# Edits to a minibinder against an *Epibacterium ulvae* protein

The target is an Ig-like domain-containing protein from *Epibacterium ulvae*, possibly represented here by a single domain. The binder has 87 residues.

Target sequence: MKKLFLATVLVISSVAAAQSETYRCKFHDPGRYNTIPKEVLVKVAPNNAGAEVVDPILLSERQAPKAARFVDNNSKLLRVRWRVDGATFRGGAKSDMDFSMVYRKARNRASITLTIANFDNTDSGTGHCVLE

Starting binder sequence: MKEEIKKMSPSEIIMLVKKALAKFKEEKQKETLKSIEEVLKEQNPELADKFKKVVSLVYESADDGGYYKPEIRKAWIDFVIALFKSQ

This is the structural model for those sequences.
């Protein structure tokens, strides 16, 4: 009968499940082409598993939650990219809008950029976020 | 309807609410809005109160096209934040 053993019993307490974070970001200026939203709500899943972005205008199809195409959330920054398809512009042209936002947490500074796929135009703005 | 709503993610609830409010004068959509309220009340009475406020403000503003009023925007944001946190 084998009696020699070094059993280290590691009792690992369950770590409380990580929770989603919700950021409310406000931007100061609609941009040169009036395309920067006044604010967005960003729900970020734990461990960068995904994000959802909502523009808070209630009855616009463009305000449906958008699954982010990219999210990186860490102690220093939150970076989120999302796309709004089929926006209508002057002359009836439709184009996609690609948004990129970076929130720098220590300075409470958000920047947002927009690229409009069918036009060689960009727009940008700055703002702030609150963790809700 | 209620059992389906109970299984919905926040995103699905948001979309259902937006669709129902877009046609809120239709009786089917009024029934949908009532079912949502009842489910939310069972799960989180404070969340249900925020939902009721959105619906109430939309009903009050329907004749003047007031979906863009600051009060509705604020109530909507408050509801969405609470809904996101309830998950």
């Amino acid at each position: 009968m084998k009696k020699l053993f070094l059993a280290t019993v590691l009792v690992i307490s369950s770590v409380a499940a990580a929770q989603s974070e919700t950021y409310r970001c406000k931007f100061h200026d609609p941009g040169r082409y009036n395309t920067i939203p006044k604010e967005v709500l960003v729900k970020v899943a734990p461990n960068n598993a995904g994000a959802e972005v909502v523009d808070p205008i209630l009855l616009s199809e463009r305000q449906a939650p958008k699954a982010a195409r990219f999210v990186d959330n860490n102690s220093k920054l939150l970076r989120v990219r999302w796309r709004v398809d089929g926006a209508t512009f002057r002359g009836g042209a439709k184009s996609d809008m690609d948004f990129s936002m970076v929130y720098r947490k220590a300075r409470n500074r958000a920047s947002i950029t927009l690229t409009i796929a069918n036009f060689d135009n960009t727009d940008s703005g700055t703002g702030h976020c609150v963790l809700e | 309807m209620k059992e389906e709503i109970k299984k919905m993610s926040p995103s699905e609830i948001i979309m259902l609410v937006k669709k129902a409010l877009a046609k809120f004068k239709e009786e089917k959509q009024k029934e949908t809005l009532k079912s949502i309220e009842e489910v939310l009340k069972e799960q989180n009475p404070e969340l249900a109160d925020k939902f009721k406020k959105v619906v109430s403000l939309v009903y009050e503003s329907a004749d003047d096209g007031g979906y863009y009023k600051p009060e509705i925007r604020k109530a909507w944001i408050d509801f969405v934040i609470a809904l996101f946190k309830s998950q």

The target's site spans a strand surface bearing Glu39, Leu41, Lys43 and Val54, a short helical stretch around Pro56 and Leu59, and a loop running through Pro65. The starting binder meets it mainly with its second and fifth helices. All structures and binding outcomes described here come from computation, not measurement.

## Round 1: Lys18Arg, Ile72Val, Ile77Gly, Phe84Leu

Predicted affinity decreases sharply with these four edits, and the variant has no reliable pose. Binder Lys18 originally hydrogen-bonds to the backbone of target Ser60 and Gln63, while Ile72 only grazes target Leu58. Ile77 and Phe84 cover the strand surface, so shrinking both plausibly removes packing, though no single edit can be blamed.

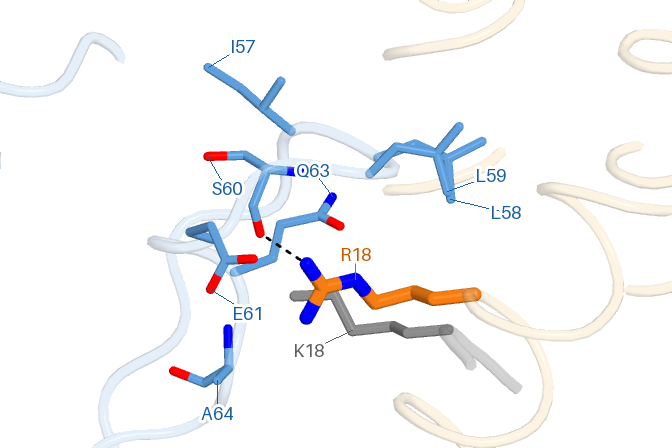
Lys18Arg near target Leu58, Ser60 and Gln63, with the old side chain gray, the new one orange and target residues blue. Here and below, any dashes link polar atoms that lie close in one sampled model; the description keeps to bonds found in a majority of the models.

## Round 2: Val58His

Val58His is predicted to be strongly deleterious. This valine, in the binder's fourth helix, makes only a glancing contact with target Leu58, too little to explain the loss. A larger, polar ring might disturb the binder's own packing.

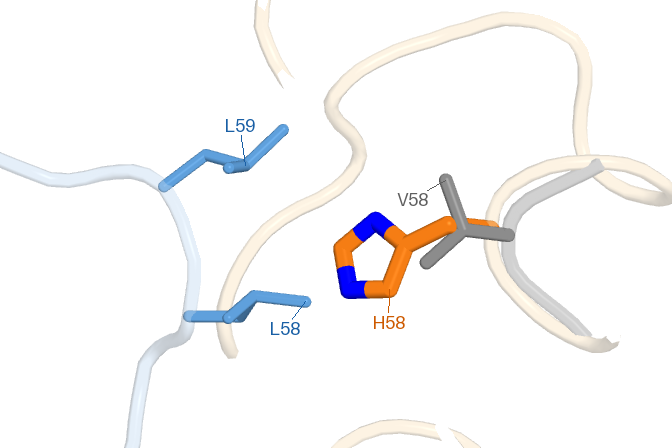
Val58His beside target Leu58 and Leu59, with the variant overlaid on the earlier pose.

## Round 3: Ser11Ala

The Ser11Ala variant comes out behind in the prediction. In the binder's second helix, Ser11 hydrogen-bonds to target Glu52 and rests against Pro65. Alanine lacks the hydroxyl for that bond, which may be why the variant's placement becomes uncertain.

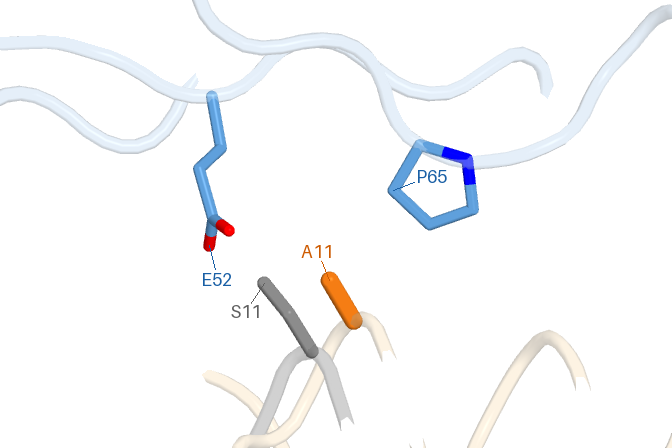
Ser11Ala with target Glu52 and Pro65.

## Round 4: Lys85Pro

With Lys85Pro, the binder is predicted to bind more weakly, and its position is unresolved. Lys85 lies against target Glu132 at the end of the binder's fifth helix. Proline removes a complementary charge and the backbone amide hydrogen that a helix uses, and either could matter.

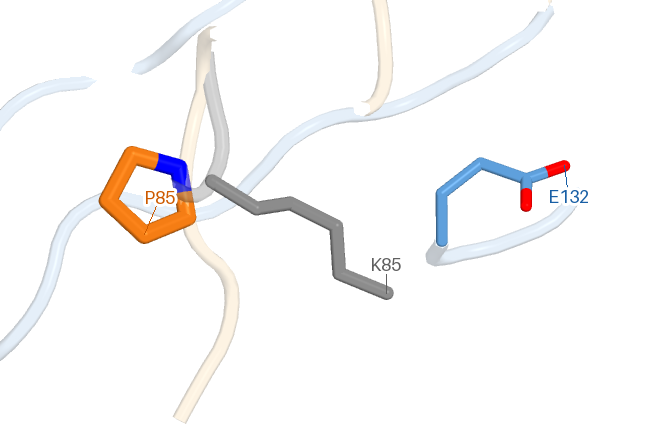
Lys85Pro near target Glu132, with the variant superimposed on the earlier pose.

## Round 5: Ile77Ala

Ile77Ala lowers predicted affinity. From the binder's fifth helix, Ile77 reaches target Arg24, Glu39, Leu41 and Pro56. A methyl group probably cannot fill that space, and no dependable binding arrangement emerges.

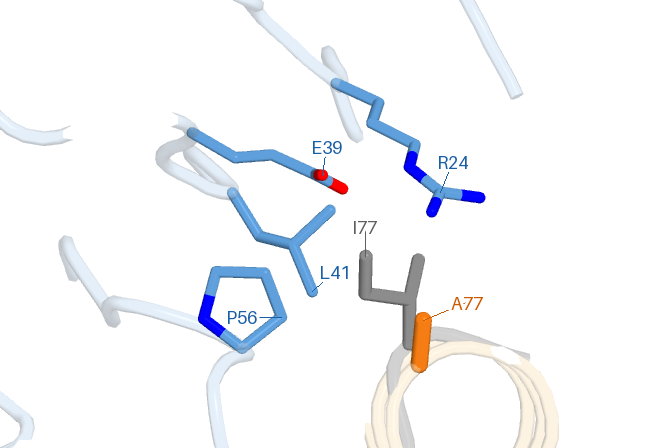
Ile77Ala among target Arg24, Glu39, Leu41 and Pro56.

## Round 6: Tyr67Leu, Tyr68Met, Arg73Ser, Ile77Tyr

This combination falls far behind in the prediction and cannot be placed with confidence. The binder's loop tyrosines, Tyr67 and Tyr68, originally touch target Leu59 and Ile57 respectively, and Arg73 sits near target Lys38. Losing both loop rings or crowding the strand surface with Tyr77 could contribute, but the effects are inseparable.

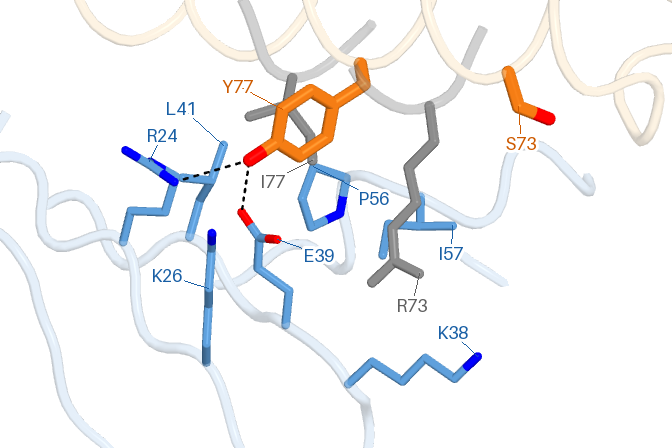
Ile77Tyr and Arg73Ser near target Arg24, Lys38, Glu39, Leu41 and Pro56.

## Round 7: Arg73Met

Predicted affinity drops steeply with Arg73Met. Binder Arg73 is close to the like charge of target Lys38, so a neutral side chain might be expected to relieve repulsion. Instead the pose becomes unreliable, which the contacts do not explain.

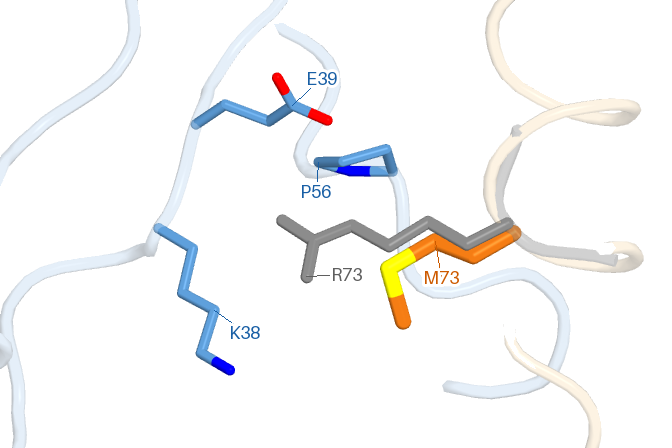
Arg73Met near target Lys38, Glu39 and Pro56, with the variant mapped onto the earlier pose.

## Round 8: Ile14Leu

Ile14Leu is predicted to be deleterious. Binder Ile14 sits against target Pro65. Leucine keeps the size and nonpolar character but moves the branch point, so shape may matter here, although the variant's contacts are too uncertain to confirm this.

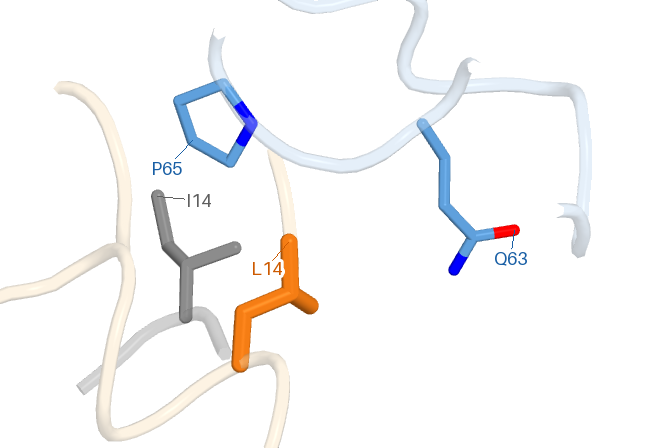
Ile14Leu beside target Gln63 and Pro65.

## Round 9: Tyr68Val, Ile77Arg, Val80Arg, Gln87Ser

Together these edits are predicted to weaken binding greatly, leaving no settled pose. Binder Ile77 and Val80 both contact target Leu41, and two long, charged arginines probably suit that nonpolar spot poorly. The loss of the Tyr68 ring beside target Ile57 may also count, while Gln87 only brushes target Lys43.

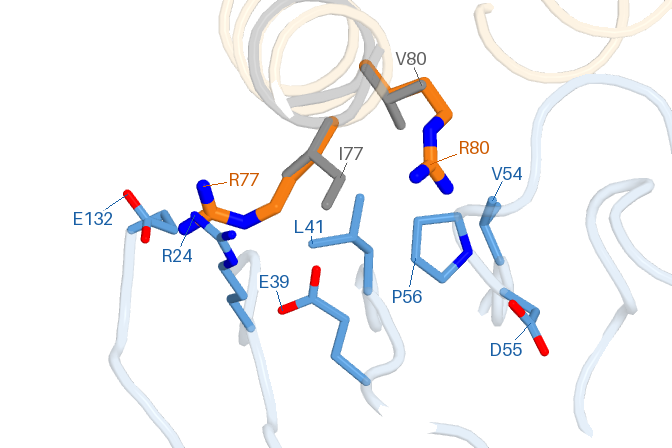
Ile77Arg and Val80Arg near target Arg24, Glu39, Leu41 and Val54, with the variant overlaid on the earlier pose.

## Round 10: Val58Tyr, Tyr67Phe, Arg73His, Lys85Glu

A large decrease in predicted affinity follows these edits, and the binding geometry is uncertain. Lys85Glu puts an acid where the binder meets target Glu132, which could be repulsive. Tyr67Phe removes a hydroxyl near target Leu59, and binder positions 58 and 73 have already proved sensitive alone, so several causes are possible.

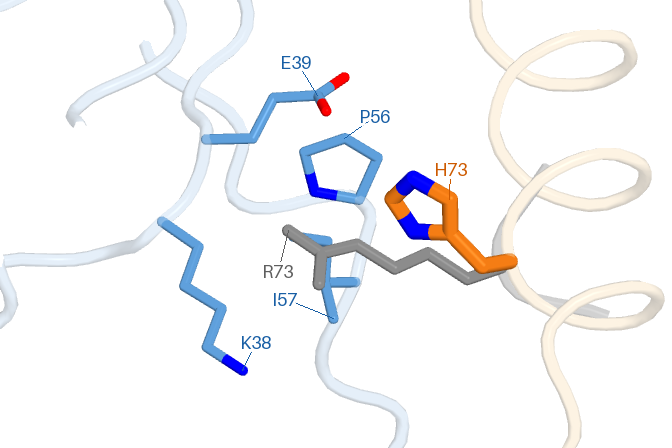
Arg73His with target Lys38, Glu39, Pro56 and Ile57.

## Round 11: Ile72Glu

The Ile72Glu variant is predicted to bind more weakly, with no trustworthy placement. Binder Ile72 has only marginal contact with target Leu58. A carboxylate may be unwelcome beside that nonpolar residue, but so small a contact offers little explanation.

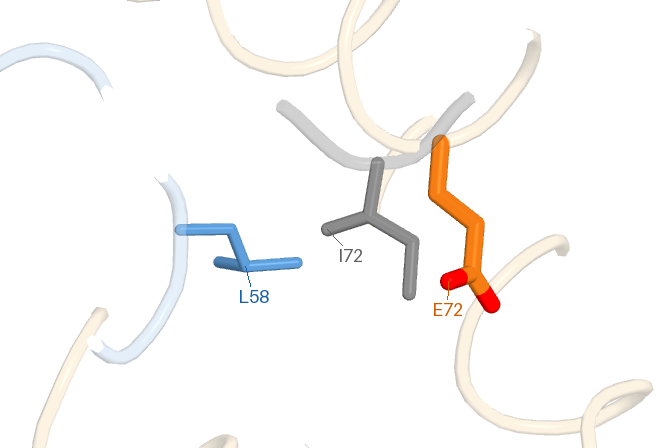
Ile72Glu next to target Leu58.

## Round 12: Trp76Gly

Trp76Gly comes out behind in the prediction, and its pose is ill-defined. The binder's tryptophan covers target Pro56 and Leu58. Glycine removes that whole surface and tends to destabilize helices, so both packing and fold may suffer.

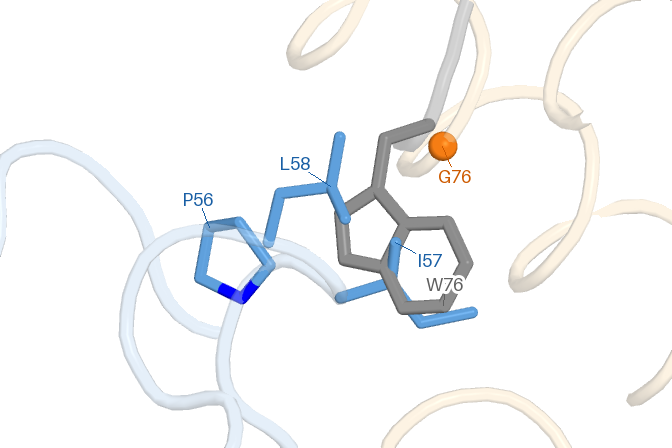
Trp76Gly beside target Pro56, Ile57 and Leu58.

## Round 13: Tyr68Phe

Predicted affinity decreases with Tyr68Phe, and the complex is no longer clearly defined. Binder Tyr68 leans on target Ile57, and phenylalanine retains the ring for such a contact. The hydroxyl therefore appears to matter, though it has no identified target partner in the starting pose.

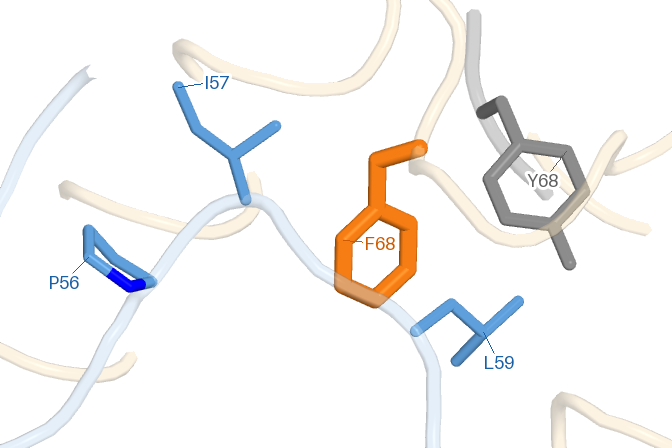
Tyr68Phe near target Pro56, Ile57 and Leu59.

## Round 14: Arg73Ile

Arg73Ile is predicted to be strongly deleterious to the starting binder. Like methionine, isoleucine removes the positive charge near target Lys38 yet yields no credible pose. Charge repulsion is evidently an incomplete account of this position.

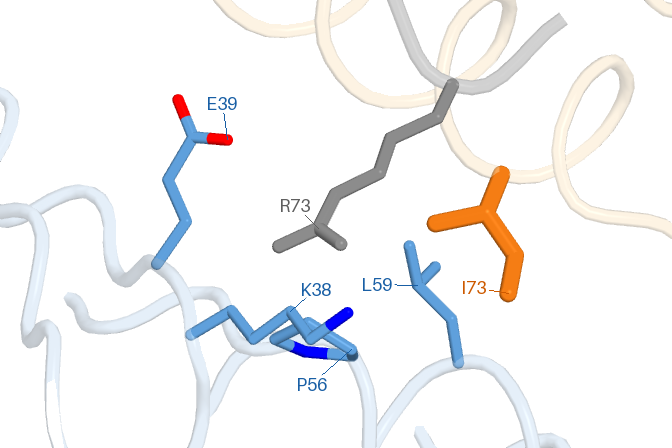
Arg73Ile with target Lys38, Glu39, Pro56 and Leu59.

## Round 15: Lys18His, Ile77Leu, Val80Ile, Ile81Leu

Predicted affinity increases greatly, and this variant replaces the starting binder as the best design so far, carrying all four edits forward.

The pose shifts. Binder His18 keeps the hydrogen bond that lysine made to the backbone of target Gln63, loses the one to Ser60, and lies against Leu59 and Arg62 instead of Leu58. Binder Leu77 retains target Glu39 and Leu41 but trades Arg24 and Pro56 for Val54 and Leu59. Binder Ile80 adds target Val54 to its Leu41 contact, and Leu81 adds target Thr22 to Leu41 and Glu132.

Unedited binder residues also change partners. Tyr68 now contacts and hydrogen-bonds to target Arg62, Met15 reaches target Gln63, and Arg73 leaves the vicinity of target Lys38. Binder Leu21 and Tyr67 lose their contacts with target Leu58 and Leu59, respectively. Reshaped nonpolar side chains plausibly allow a better seating, but the gain belongs to the four edits as a set.

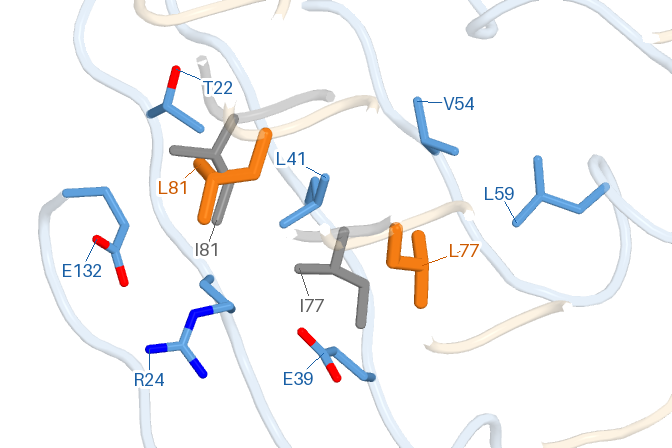
Ile77Leu and Ile81Leu among target Thr22, Glu39, Leu41, Val54, Leu59 and Glu132.

## Round 16: Met15Arg, Leu21Phe, Tyr68Asp, Lys74Leu

This variant is predicted to bind far more weakly than the best design so far, and its edits are dropped.

Binder Met15 lies against target Gln63 and Ala64, whereas Arg15 only skims Pro65. Binder Asp68 has no persistent contact, giving up tyrosine's packing with target Leu59 and Arg62 and its hydrogen bond to Arg62. Lys74Leu removes a salt bridge to target Glu39, along with a like-charge approach to Lys26. Binder Phe21 loses leucine's faint contact with target Arg62, and His18 parts from target Leu59.

Binder Tyr67 regains target Leu59 and Gln87 hydrogen-bonds to target Lys43, but these gains apparently cannot offset the combined losses.

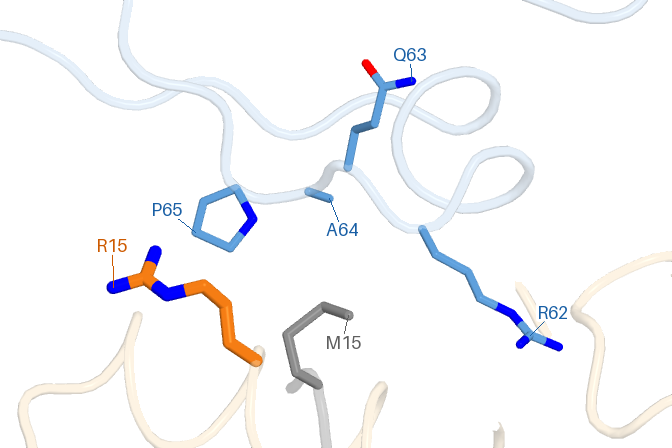
Met15Arg beside target Arg62, Gln63, Ala64 and Pro65.

## Round 17: Arg73Ile

Applied to the round 15 design, Arg73Ile is predicted to be beneficial and is retained. In this pose, binder Arg73 rests on target Pro56 and hydrogen-bonds to Ser60. Isoleucine gives up that bond, keeps Pro56 and adds Leu59, while binder Leu77 loses target Val54.

The same edit is strongly unfavorable in the round 14 prediction. The likely difference is the shifted pose, which lets a compact nonpolar side chain settle against target Pro56 and Leu59.

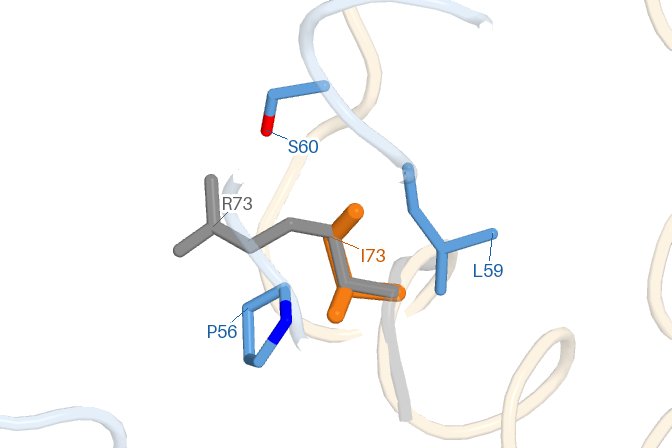
Arg73Ile with target Pro56, Leu59 and Ser60.

## The final design

The round 17 design is the best overall. It carries Lys18His, Arg73Ile, Ile77Leu, Val80Ile and Ile81Leu, has a confidently modelled interface, and is predicted to bind far more tightly than the starting binder.

Final binder sequence: MKEEIKKMSPSEIIMLVHKALAKFKEEKQKETLKSIEEVLKEQNPELADKFKKVVSLVYESADDGGYYKPEIIKAWLDFILALFKSQ

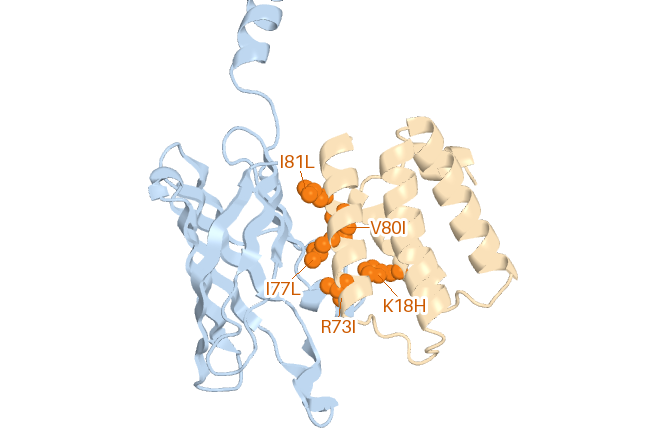
The final complex, with the target pale blue, the binder pale orange and side chains that differ from the start as orange spheres.

## What the target wants from a binder

The predictions favor a nonpolar face on the binder's fifth helix. Leu77, Ile80 and Leu81 surround target Leu41, Trp76 covers target Leu59, and Phe84 meets target Lys43, Val54 and Pro65. Isoleucine at binder position 73 adds to this face, but is favored only with the four edits that shift the pose.

Along the target's loop, the modelled interface uses nonpolar binder Ile14 and Met15 against Pro65, Ala64 and Gln63. Binder His18 and Tyr68 combine ring packing with hydrogen bonds to the target's Gln63 backbone and Arg62, respectively, and the binder's Gly66 backbone also bonds to Arg62. At the edges, binder Lys74 and Lys85 supply positive charges for target Glu39 and Glu132.

Single edits to the starting binder argue against stripping the side chains at 76 or 77, removing the hydroxyls at 11 or 68, or introducing Leu14, His58, Glu72 or Pro85. Combined edits suggest, less firmly, avoiding arginines at 15, 77 and 80 and acids at 68 and 85. The predictions favor judging each side chain in its current pose, since the same edit can have opposite effects in two closely related binders.